# A minibinder built around a loop tyrosine

A tyrosine on a loop of the target, an integron gene cassette protein from *Streptomyces*, lay at the centre of the site studied here. The starting design, a minibinder of 92 residues, gathered side chains from its first and second helices around it.

Target sequence: MATYLALFDDSSTPCRIEPSALTPVLQDIWADTVIDPTIRSEARGFTWSFQTSCGSAETYLHTDGTCLYIDAALTDAAQIACIFRDCVPGSIEVIFCDQGYNFDLVITPDTTPAELIGKADALP

Starting binder sequence: RVDVPATVEIEPDPNPNYVNYRVRFEFDGQPHEVVERKKRSPGVELIRESGGQAYALVDPNDPTDFELLPPEFDPGYDAKEFILEARRRFRR

Folding the sequences together gives this model.
């Protein structure tokens, strides 16, 4: 299992995603979502944990609101990344990658989780 | 998960689009050596540039289930900043 990231660079166009934008969407999909609002580090500014058909998932938002870290199976990570994309203005480029930087994919407003999975799986 | 220092030897694969990582680290007092086949990618080049120095992010319940991170991902380092910097470098 790897940690995936969905993020954008806010240096050109200021933008910050708040946990309140993500919480209801995540809870609607995964009703058992547990919330930890404690800032545990810069990378762990707000944390959601839940169970999926693929196992345990945990996702957490950087304190600056520009990066979502996703500890989950690729299938779930792609879905969560698309949820994050949907919270970000369409004019801002959102990237899906892993912590080892083995891939780097652009998520457009029209990108589906299946497309992300397919492109990410093209890398071993 | 727990991160520990690791070393990586990058060995050739018969298919030129792949390499083999020989990963060594110590976890819970026990040495581990794992061979992983990797497709050539920017991540492989980052490990090569570090001289094979890395961190293994290990599942304590299954040490063979680990993620390799470049040395810049040392626990005090923000992965976001590393990724943005790497992207500027490799996506030109």
């Amino acid at each position: 299992m790897a940690t995936y990231l969905a993020l954008f660079d806010d240096s050109s166009t200021p933008c910050r995603i708040e946990p309140s934008a993500l919480t209801p969407v995540l809870q609607d999909i995964w009703a058992d979502t547990v919330i930890d609002p404690t800032i545990r580090s810069e990378a762990r500014g707000f944390t959601w944990s839940f169970q999926t058909s693929c196992g345990s998932a945990e996702t957490y938002l950087h304190t600056d609101g520009t990066c979502l870290y996703i500890d989950a199976a690729l299938t779930d990570a792609a879905q969560i990344a698309c949820i994050f994309r949907d919270c970000v203005p369409g004019s801002i480029e959102v990237i899906f990658c892993d912590q080892g930087y083995n891939f780097d994919l652009v998520i457009t407003p029209d990108t589906t989780p299946a497309e992300l999975i397919g492109k990410a799986d093209a890398l071993p | 998960r727990v991160d520990v220092p690791a070393t990586v030897e990058i060995e050739p694969d018969p298919n030129p689009n792949y390499v083999n990582y020989r990963v060594r680290f110590e976890f819970d007092g026990q040495p581990h050596e794992v061979v992983e086949r990797k497709k050539r990618s920017p991540g492989v080049e980052l490990i090569r540039e570090s001289g094979g120095q890395a961190y293994a992010l290990v599942d304590p319940n299954d040490p063979t289930d680990f993620e390799l991170l470049p040395p810049e991902f040392d626990p005090g380092y923000d992965a976001k900043e590393f990724i943005l910097e790497a992207r500027r470098r490799f996506r030109r």

All structures and changes in binding were computed by structure prediction rather than measured. At each step, a script introduced mutations into the best design so far, and the resulting binder was compared with that design.

## The target's N-terminus and tyrosine loop

Step 1 changed glutamate 67 to tyrosine and alanine 86 to leucine. The glutamate had rested against target Ala2 and hydrogen-bonded to the Thr3 backbone, while the alanine lay against target Tyr101. Following these mutations, the complex showed impaired predicted binding. No reliable arrangement of the chains emerged, perhaps because the hydrogen bond was disturbed or leucine crowded the target's tyrosine.

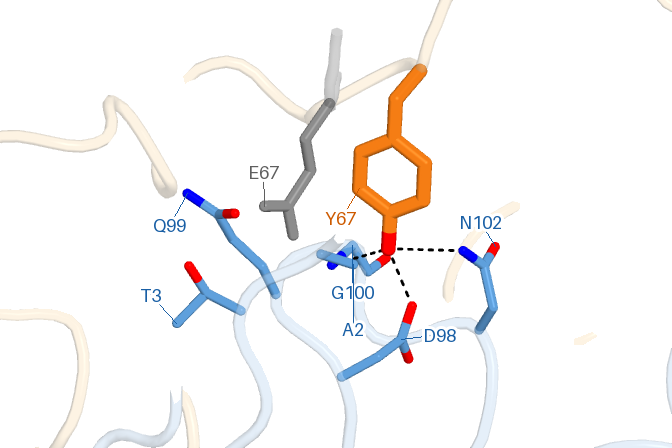
Glutamate 67 to tyrosine, with the old side chain in gray, the new one in orange, and target residues including Ala2, Thr3 and Gln99 in blue. Only one of the repeated predictions is pictured each time, with dashes for its possible hydrogen bonds; the description keeps to bonds found in a majority of the models.

Step 2 changed arginine 1 to leucine, proline 42 to valine and aspartate 78 to histidine. On the target, the arginine had hydrogen-bonded to Thr3, the proline had touched Tyr101, and the aspartate had hydrogen-bonded to His62 and Tyr69. The variant's affinity was estimated to be far lower than that of the starting design. It could not be placed with confidence, and the loss of polar anchors was one possible cause.

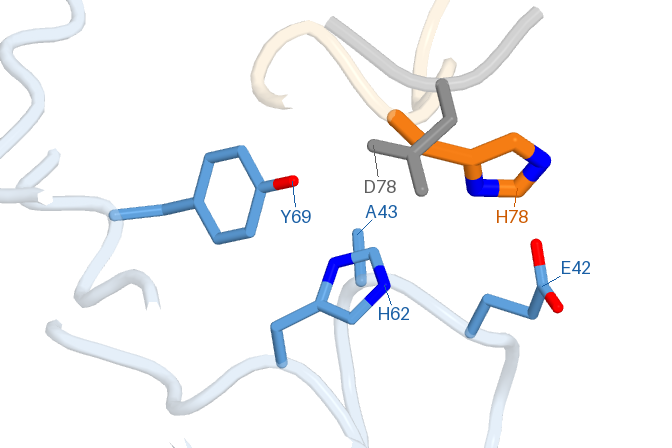
Aspartate 78 to histidine, near target Glu42, His62 and Tyr69.

Step 3 changed arginine 1 to proline and glutamate 67 to isoleucine, both former hydrogen-bonding partners of target Thr3. Carrying these mutations, the binder was predicted to be greatly impaired in binding. Its position became uncertain, plausibly because nonpolar side chains could not supply those bonds.

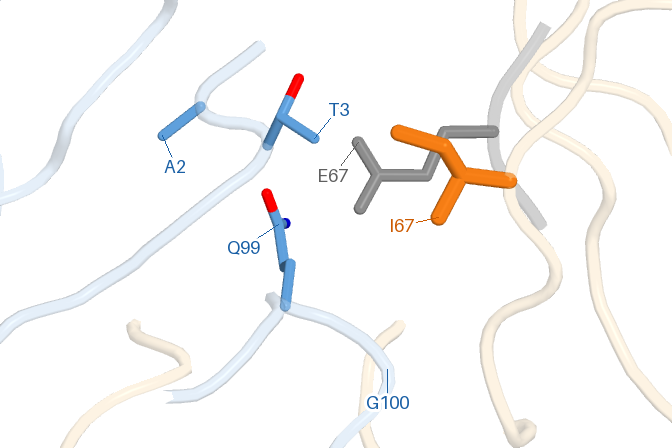
Glutamate 67 to isoleucine, near target Ala2 and Thr3.

Step 4 changed lysine 38 to glutamine, glutamate 45 to glutamine and phenylalanine 73 to valine. The lysine had grazed target Pro124, the glutamate had no lasting contact, and the phenylalanine had leaned on target Gln99. In the predictions, this mutant looked like an improvement, and it became the best design so far. Binder Val73 still met target Gln99, Gln38 brushed target Asn102 and Pro124, and Arg1 gained a hydrogen bond to the backbone of target Met1. The smaller valine may have fitted the loop better, although its effect was not isolated.

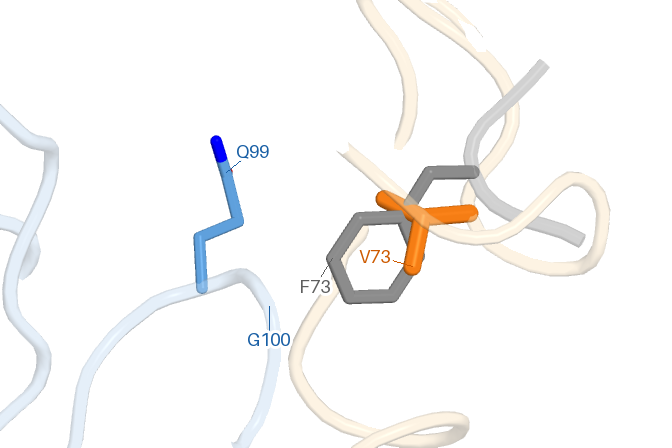
Phenylalanine 73 to valine, beside target Gln99 and Gly100.

Step 5 changed proline 42 to methionine and leucine 84 to valine, at positions that had touched target Tyr101 and Leu7, respectively. With these mutations in place, the binder was expected to hold the target far more loosely. No dependable complex was obtained. Methionine may have lacked the ring's rigidity, or valine the reach of leucine.

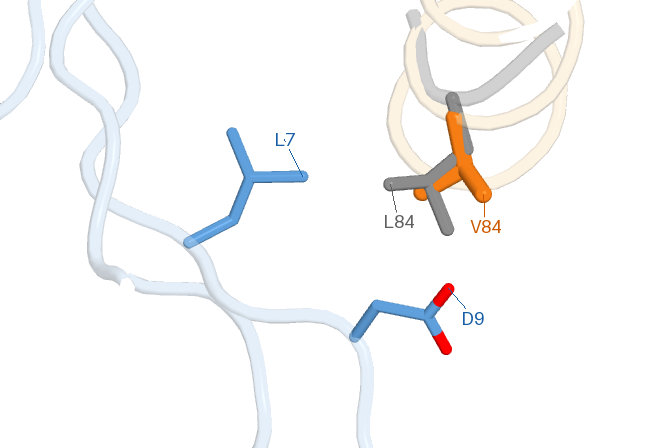
Leucine 84 to valine, near target Leu7 and Asp9.

Step 6 changed glutamate 67 to alanine and proline 70 to isoleucine. The glutamate had engaged target Ala2 and Thr3, whereas the proline had only skimmed target Gly100. Following the mutations, the complex showed severely impaired computed binding. Its geometry was unresolved, but a recurring loss whenever binder Glu67 was replaced suggested that the carboxylate mattered.

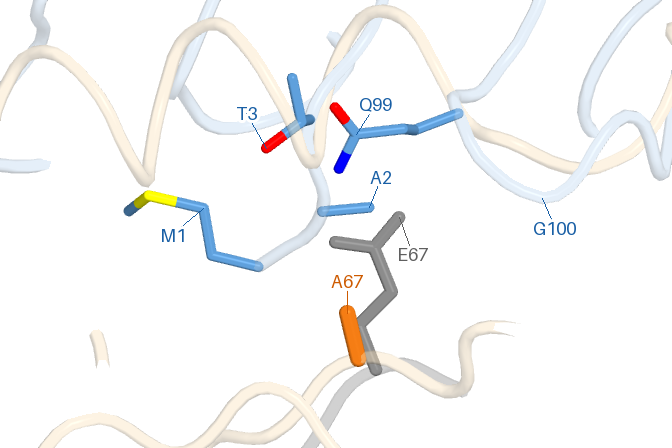
Glutamate 67 to alanine, with the variant laid onto the earlier design's pose, near target Met1, Ala2 and Thr3.

## The binder's second helix and the loop leading into it

Step 7 changed tyrosine 77 to lysine and alanine 79 to serine. The tyrosine had no persistent target contact, while the alanine had touched target Gln99 and made a backbone hydrogen bond to target Tyr69. The variant's affinity was estimated to be higher than that of the best design so far, and both mutations were kept. Binder Ser79 preserved the alanine's contacts and added a hydrogen bond to target Gln99, and binder Tyr18 settled against target Leu123. The small hydroxyl offered a likely explanation, although binder Lys77 might have contributed without any steady contact.

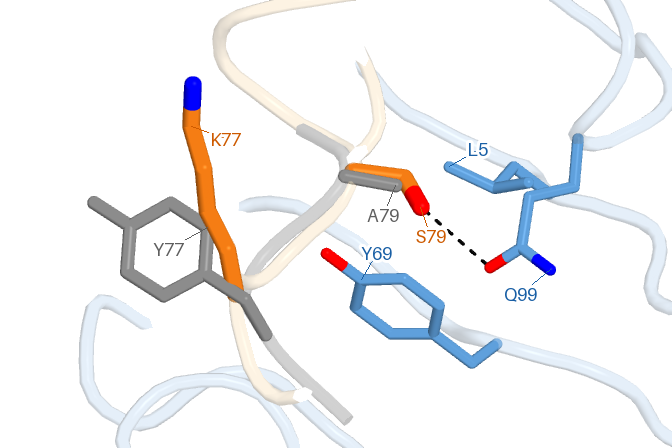
Alanine 79 to serine and tyrosine 77 to lysine, with target Leu5, Tyr69 and Gln99.

Step 8 changed aspartate 3 to phenylalanine and aspartate 74 to histidine, neither of which had consistently touched the target. Carrying this pair, the binder was improved in predicted binding and became the best design so far. The new residues also made no steady contact, but binder Phe82 now met target Tyr101, and binder Arg91 formed a salt bridge with target Glu93. Contacts at the mutated positions did not explain the gain, though shedding negative charge may have suited this acidic target.

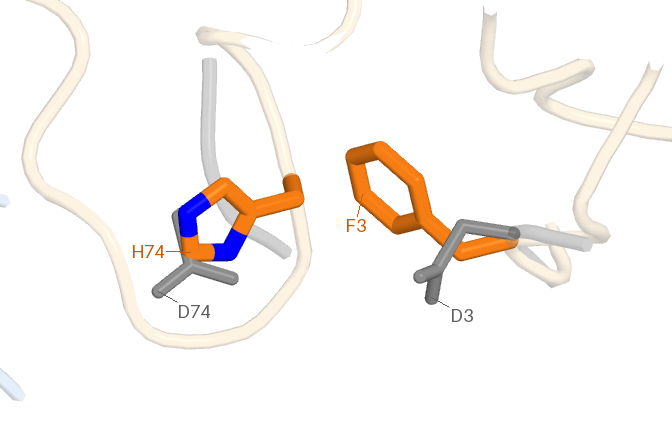
Aspartate 3 to phenylalanine and aspartate 74 to histidine, with no target residue close enough to be drawn.

Step 9 changed serine 41 to asparagine, proline 70 to alanine and aspartate 78 to glutamate. On the target, the serine had hydrogen-bonded to Asn102, the proline by now rested on Gly100, and the aspartate had bonded to His62 and Tyr69. As modelled, the mutant looked like a large setback. It found no trustworthy placement, possibly because longer side chains misaligned the hydrogen bonds despite their similar chemistry.

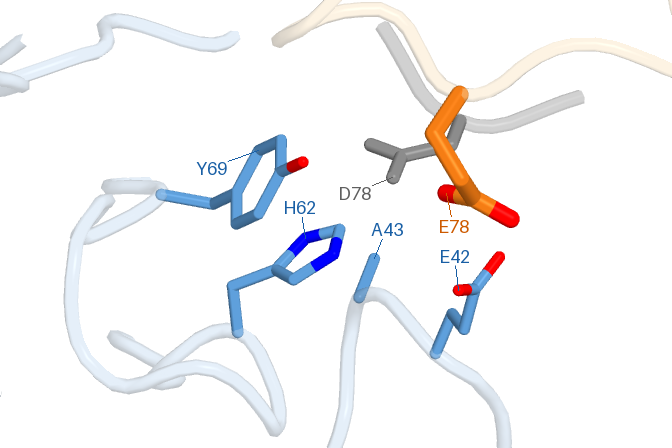
Aspartate 78 to glutamate, near target Glu42, His62 and Tyr69.

Step 10 changed phenylalanine 82 to tyrosine and arginine 87 to glutamate. The phenylalanine had adjoined target Tyr101, and the arginine had lain across target Ile95 while forming salt bridges with Glu93 and Asp104. Once so altered, the binder was predicted to bind far more loosely. The complex was poorly defined, and repulsion between the new glutamate and those target acids seemed the likeliest cause.

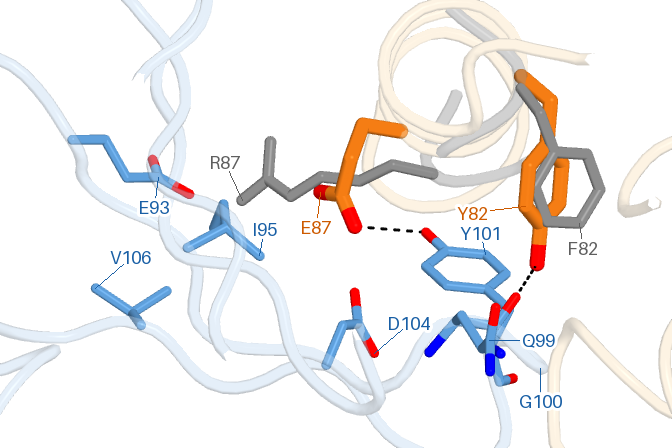
Arginine 87 to glutamate and phenylalanine 82 to tyrosine, with target Glu93, Ile95, Tyr101 and Asp104.

Step 11 changed tyrosine 18 to arginine, aspartate 78 to asparagine and phenylalanine 82 to tryptophan. The aromatic residues had touched target Leu123 and Tyr101, respectively, and the aspartate had made its hydrogen bonds close to the like charge of target Glu42. Following these mutations, the complex showed impaired predicted binding. Binder Arg18 still reached target Leu123, but Asn78 merely rested against target His62, and Trp82 had no stable contact. Among other shifts, the salt bridges from binder Arg1 to target Asp71 and from binder Arg91 to target Glu93 disappeared. Any relief from repulsion at position 78 was apparently outweighed by the lost interactions.

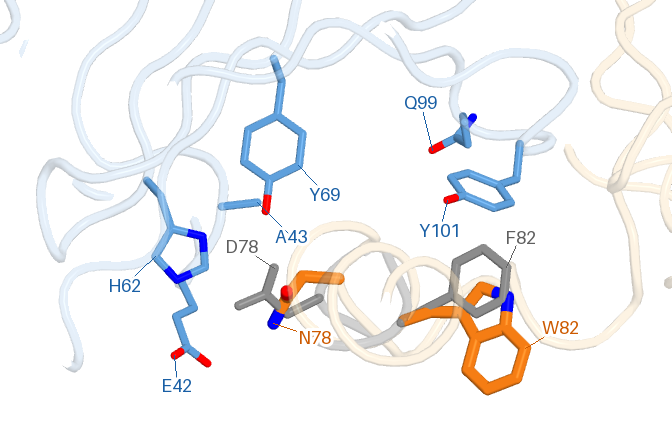
Aspartate 78 to asparagine and phenylalanine 82 to tryptophan, with target Glu42, His62, Tyr69 and Tyr101.

Step 12 changed glutamine 38 to lysine, valine 73 to phenylalanine and histidine 74 to aspartate, restoring the starting residues there. The glutamine had grazed target Asn102, the valine had touched target Gln99, and the histidine had no regular partner. Affinity was estimated to be far lower than that of the best design so far. Of the restored residues, only Phe73 steadily met the target, again at Gln99, and binder Arg1 lost its salt bridge. These modest differences hardly explained the drop, but at least one of the reversed mutations evidently mattered.

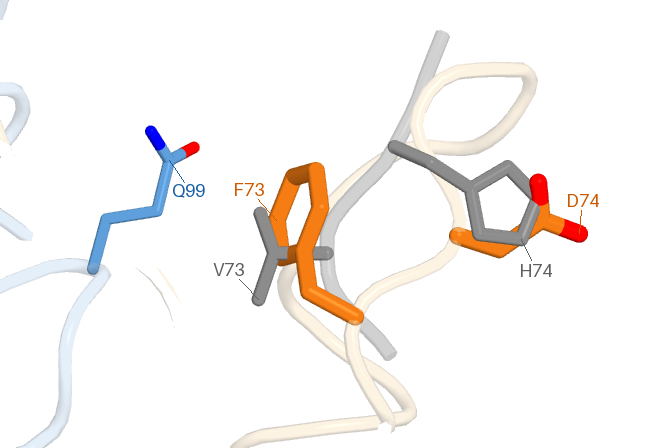
Valine 73 to phenylalanine and histidine 74 to aspartate, with target Gln99.

Step 13 changed serine 79 to tryptophan and isoleucine 83 to phenylalanine. The serine had bonded to target Tyr69 and Gln99, and the isoleucine had nestled among target Leu7, Cys97, Gln99 and Tyr101. Carrying both rings, the binder was greatly impaired in computed binding. Binder Trp79 spread over target Thr3, Leu5, Tyr69 and Gln99 without the serine's hydrogen bonds, and Phe83 exchanged target Leu7 for Leu5. Contacts appeared elsewhere, but binder Arg1 released target Thr3 and Asp71, suggesting that the added bulk had shifted the binder.

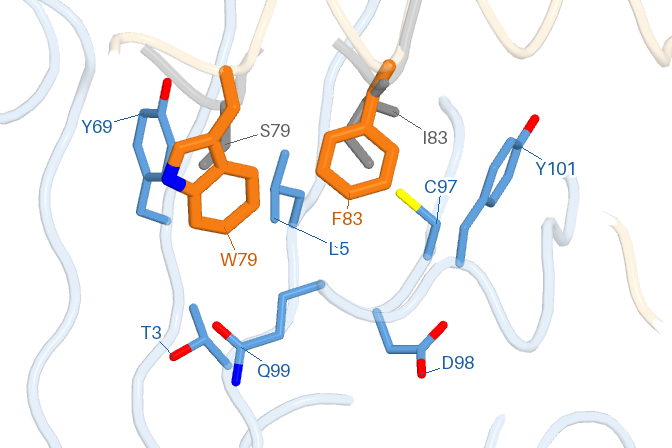
Isoleucine 83 to phenylalanine and serine 79 to tryptophan, with target Leu5, Tyr69, Cys97, Gln99 and Tyr101.

Step 14 changed valine 73 to glutamine and histidine 74 to proline. Only the valine had steadily touched the target, at Gln99. In the predictions, this mutant looked like a long stride backward. Binder Gln73 kept that contact and added a hydrogen bond to the same residue's backbone, while Arg91 gained a salt bridge to target Asp104. However, binder Pro70 left target Gly100, and Lys39 lost its bonds to target Ala120 and Ala122. The new proline may have reshaped the binder's loop.

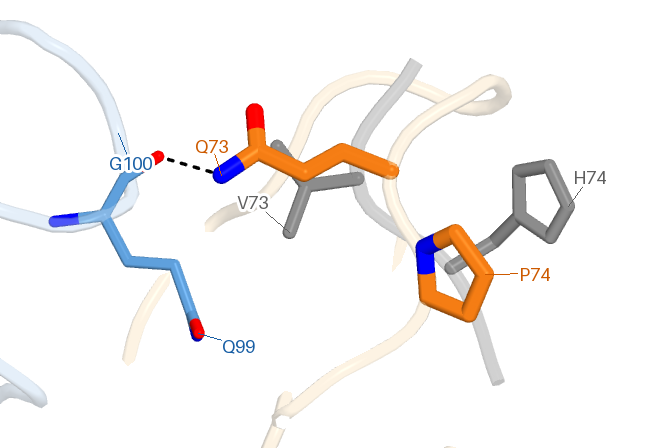
Valine 73 to glutamine and histidine 74 to proline, with target Gln99 and Gly100.

Step 15 changed arginine 40 to isoleucine, isoleucine 83 to tryptophan and arginine 88 to tyrosine. Binder Arg40 had brushed target Pro124, Ile83 had occupied the patch between target Leu7 and Tyr101, and Arg88 had no lasting contact. With these mutations made, the binder was expected to bind much more loosely. No convincing bound arrangement emerged. As in step 13, an aromatic ring may have been too large for position 83.

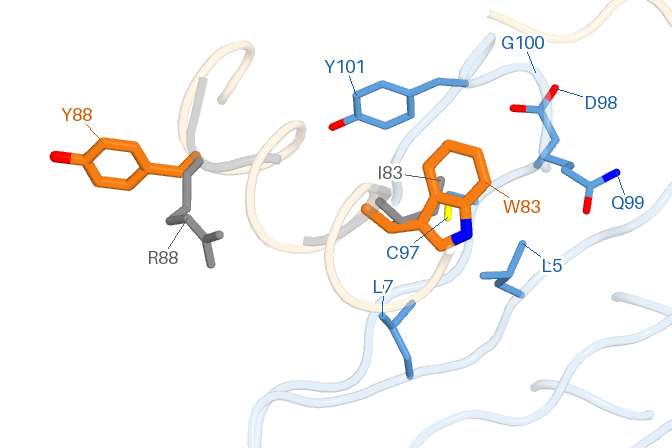
Isoleucine 83 to tryptophan and arginine 88 to tyrosine, with target Leu5, Leu7, Cys97 and Tyr101.

## The two ends of the target chain

Step 16 changed lysine 39 to methionine, glutamate 67 to methionine and alanine 86 to isoleucine. The lysine had hydrogen-bonded to the backbone of target Ala120, Asp121 and Ala122, the glutamate had held target Thr3, and the alanine had faced target Tyr101. Following these mutations, the complex showed sharply impaired predicted binding. The binder could not be located reliably, perhaps because methionine could reproduce the hydrogen bonds at neither end of the target.

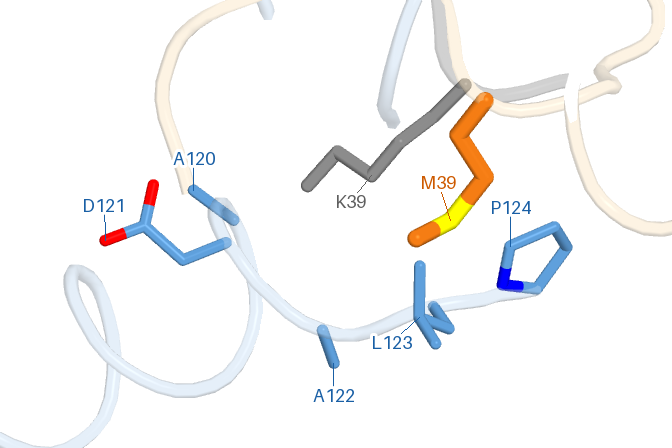
Lysine 39 to methionine, with the variant laid onto the earlier design's pose, near target Ala120 through Pro124.

Step 17 changed arginine 1 to alanine and proline 42 to arginine. The original arginine had engaged target Thr3 and Asp71, and the proline had lain against target Tyr101. The variant's affinity was estimated to be far below that of the best design so far. Its placement was uncertain, as with every earlier replacement of either residue, which suggested that one or both helped to seat the binder.

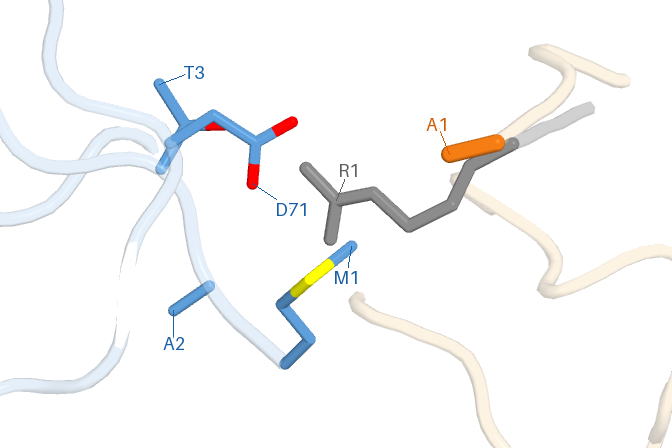
Arginine 1 to alanine, near target Met1, Thr3 and Asp71.

Step 18 changed glutamine 38 to histidine, lysine 39 to arginine and alanine 86 to isoleucine. The glutamine had skimmed target Asn102, the lysine had gripped the target's C-terminal backbone, and the alanine had touched target Tyr101. Carrying these mutations, the binder was greatly impaired in modelled binding. Binder His38 hydrogen-bonded to target Asn102 while Ser41 ceased to, and Arg39 only grazed target Ala122 and Leu123. Binder Ile86 still met target Tyr101, but Phe82 no longer did. Arginine probably fitted the lysine's niche poorly, and isoleucine may have crowded the tyrosine.

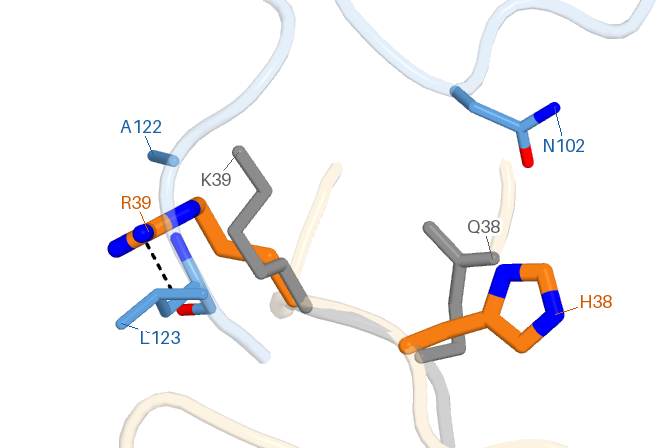
Lysine 39 to arginine and glutamine 38 to histidine, with the old binder laid onto the new pose, near target Asn102, Ala122 and Leu123.

## The interface as a whole

The best design overall arose at step 8 and was predicted to bind far better than the start. It carried Gln38, Gln45 and Val73 from step 4, Lys77 and Ser79 from step 7, and Phe3 and His74 from step 8.

Final binder sequence: RVFVPATVEIEPDPNPNYVNYRVRFEFDGQPHEVVERQKRSPGVQLIRESGGQAYALVDPNDPTDFELLPPEVHPGKDSKEFILEARRRFRR

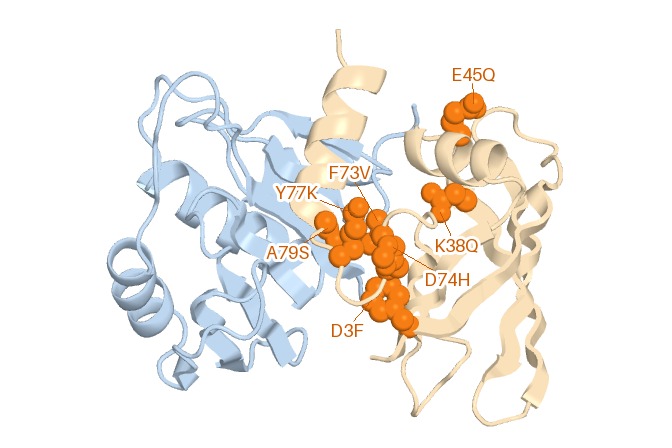
The whole final complex, with the target in pale blue, the binder in pale orange, and side chains that differ from the start as orange spheres.

Because mutations always came in groups, preferences at single positions remained inferences. The predictions favored enclosing target Tyr101 with compact nonpolar residues (binder Pro42, Ile83 and Ala86) flanked by Phe82 and Phe90, with Gly43 supplying a backbone hydrogen bond and Leu84 covering target Leu7. Beside target Gln99, they favored small side chains, namely binder Val73 and the hydrogen-bonding Ser79.

Around this core, the predictions favored polar groups of particular length and charge. Binder Arg1 and Glu67 held the target's N-terminus, Lys39 its C-terminal backbone, Ser41 its Asn102, and Asp78 its His62 and Tyr69. Binder Arg87 paired with target Glu93 and Asp104, supported by the untested salt bridges of Lys80 to target Asp64 and Arg91 to target Glu93. Fewer acidic residues outside the contact surface also accompanied predicted gains. The predictions disfavored designs that added bulk at binder positions 79, 83 or 86, reversed the charge at 87, or replaced the polar anchors, even with close chemical relatives.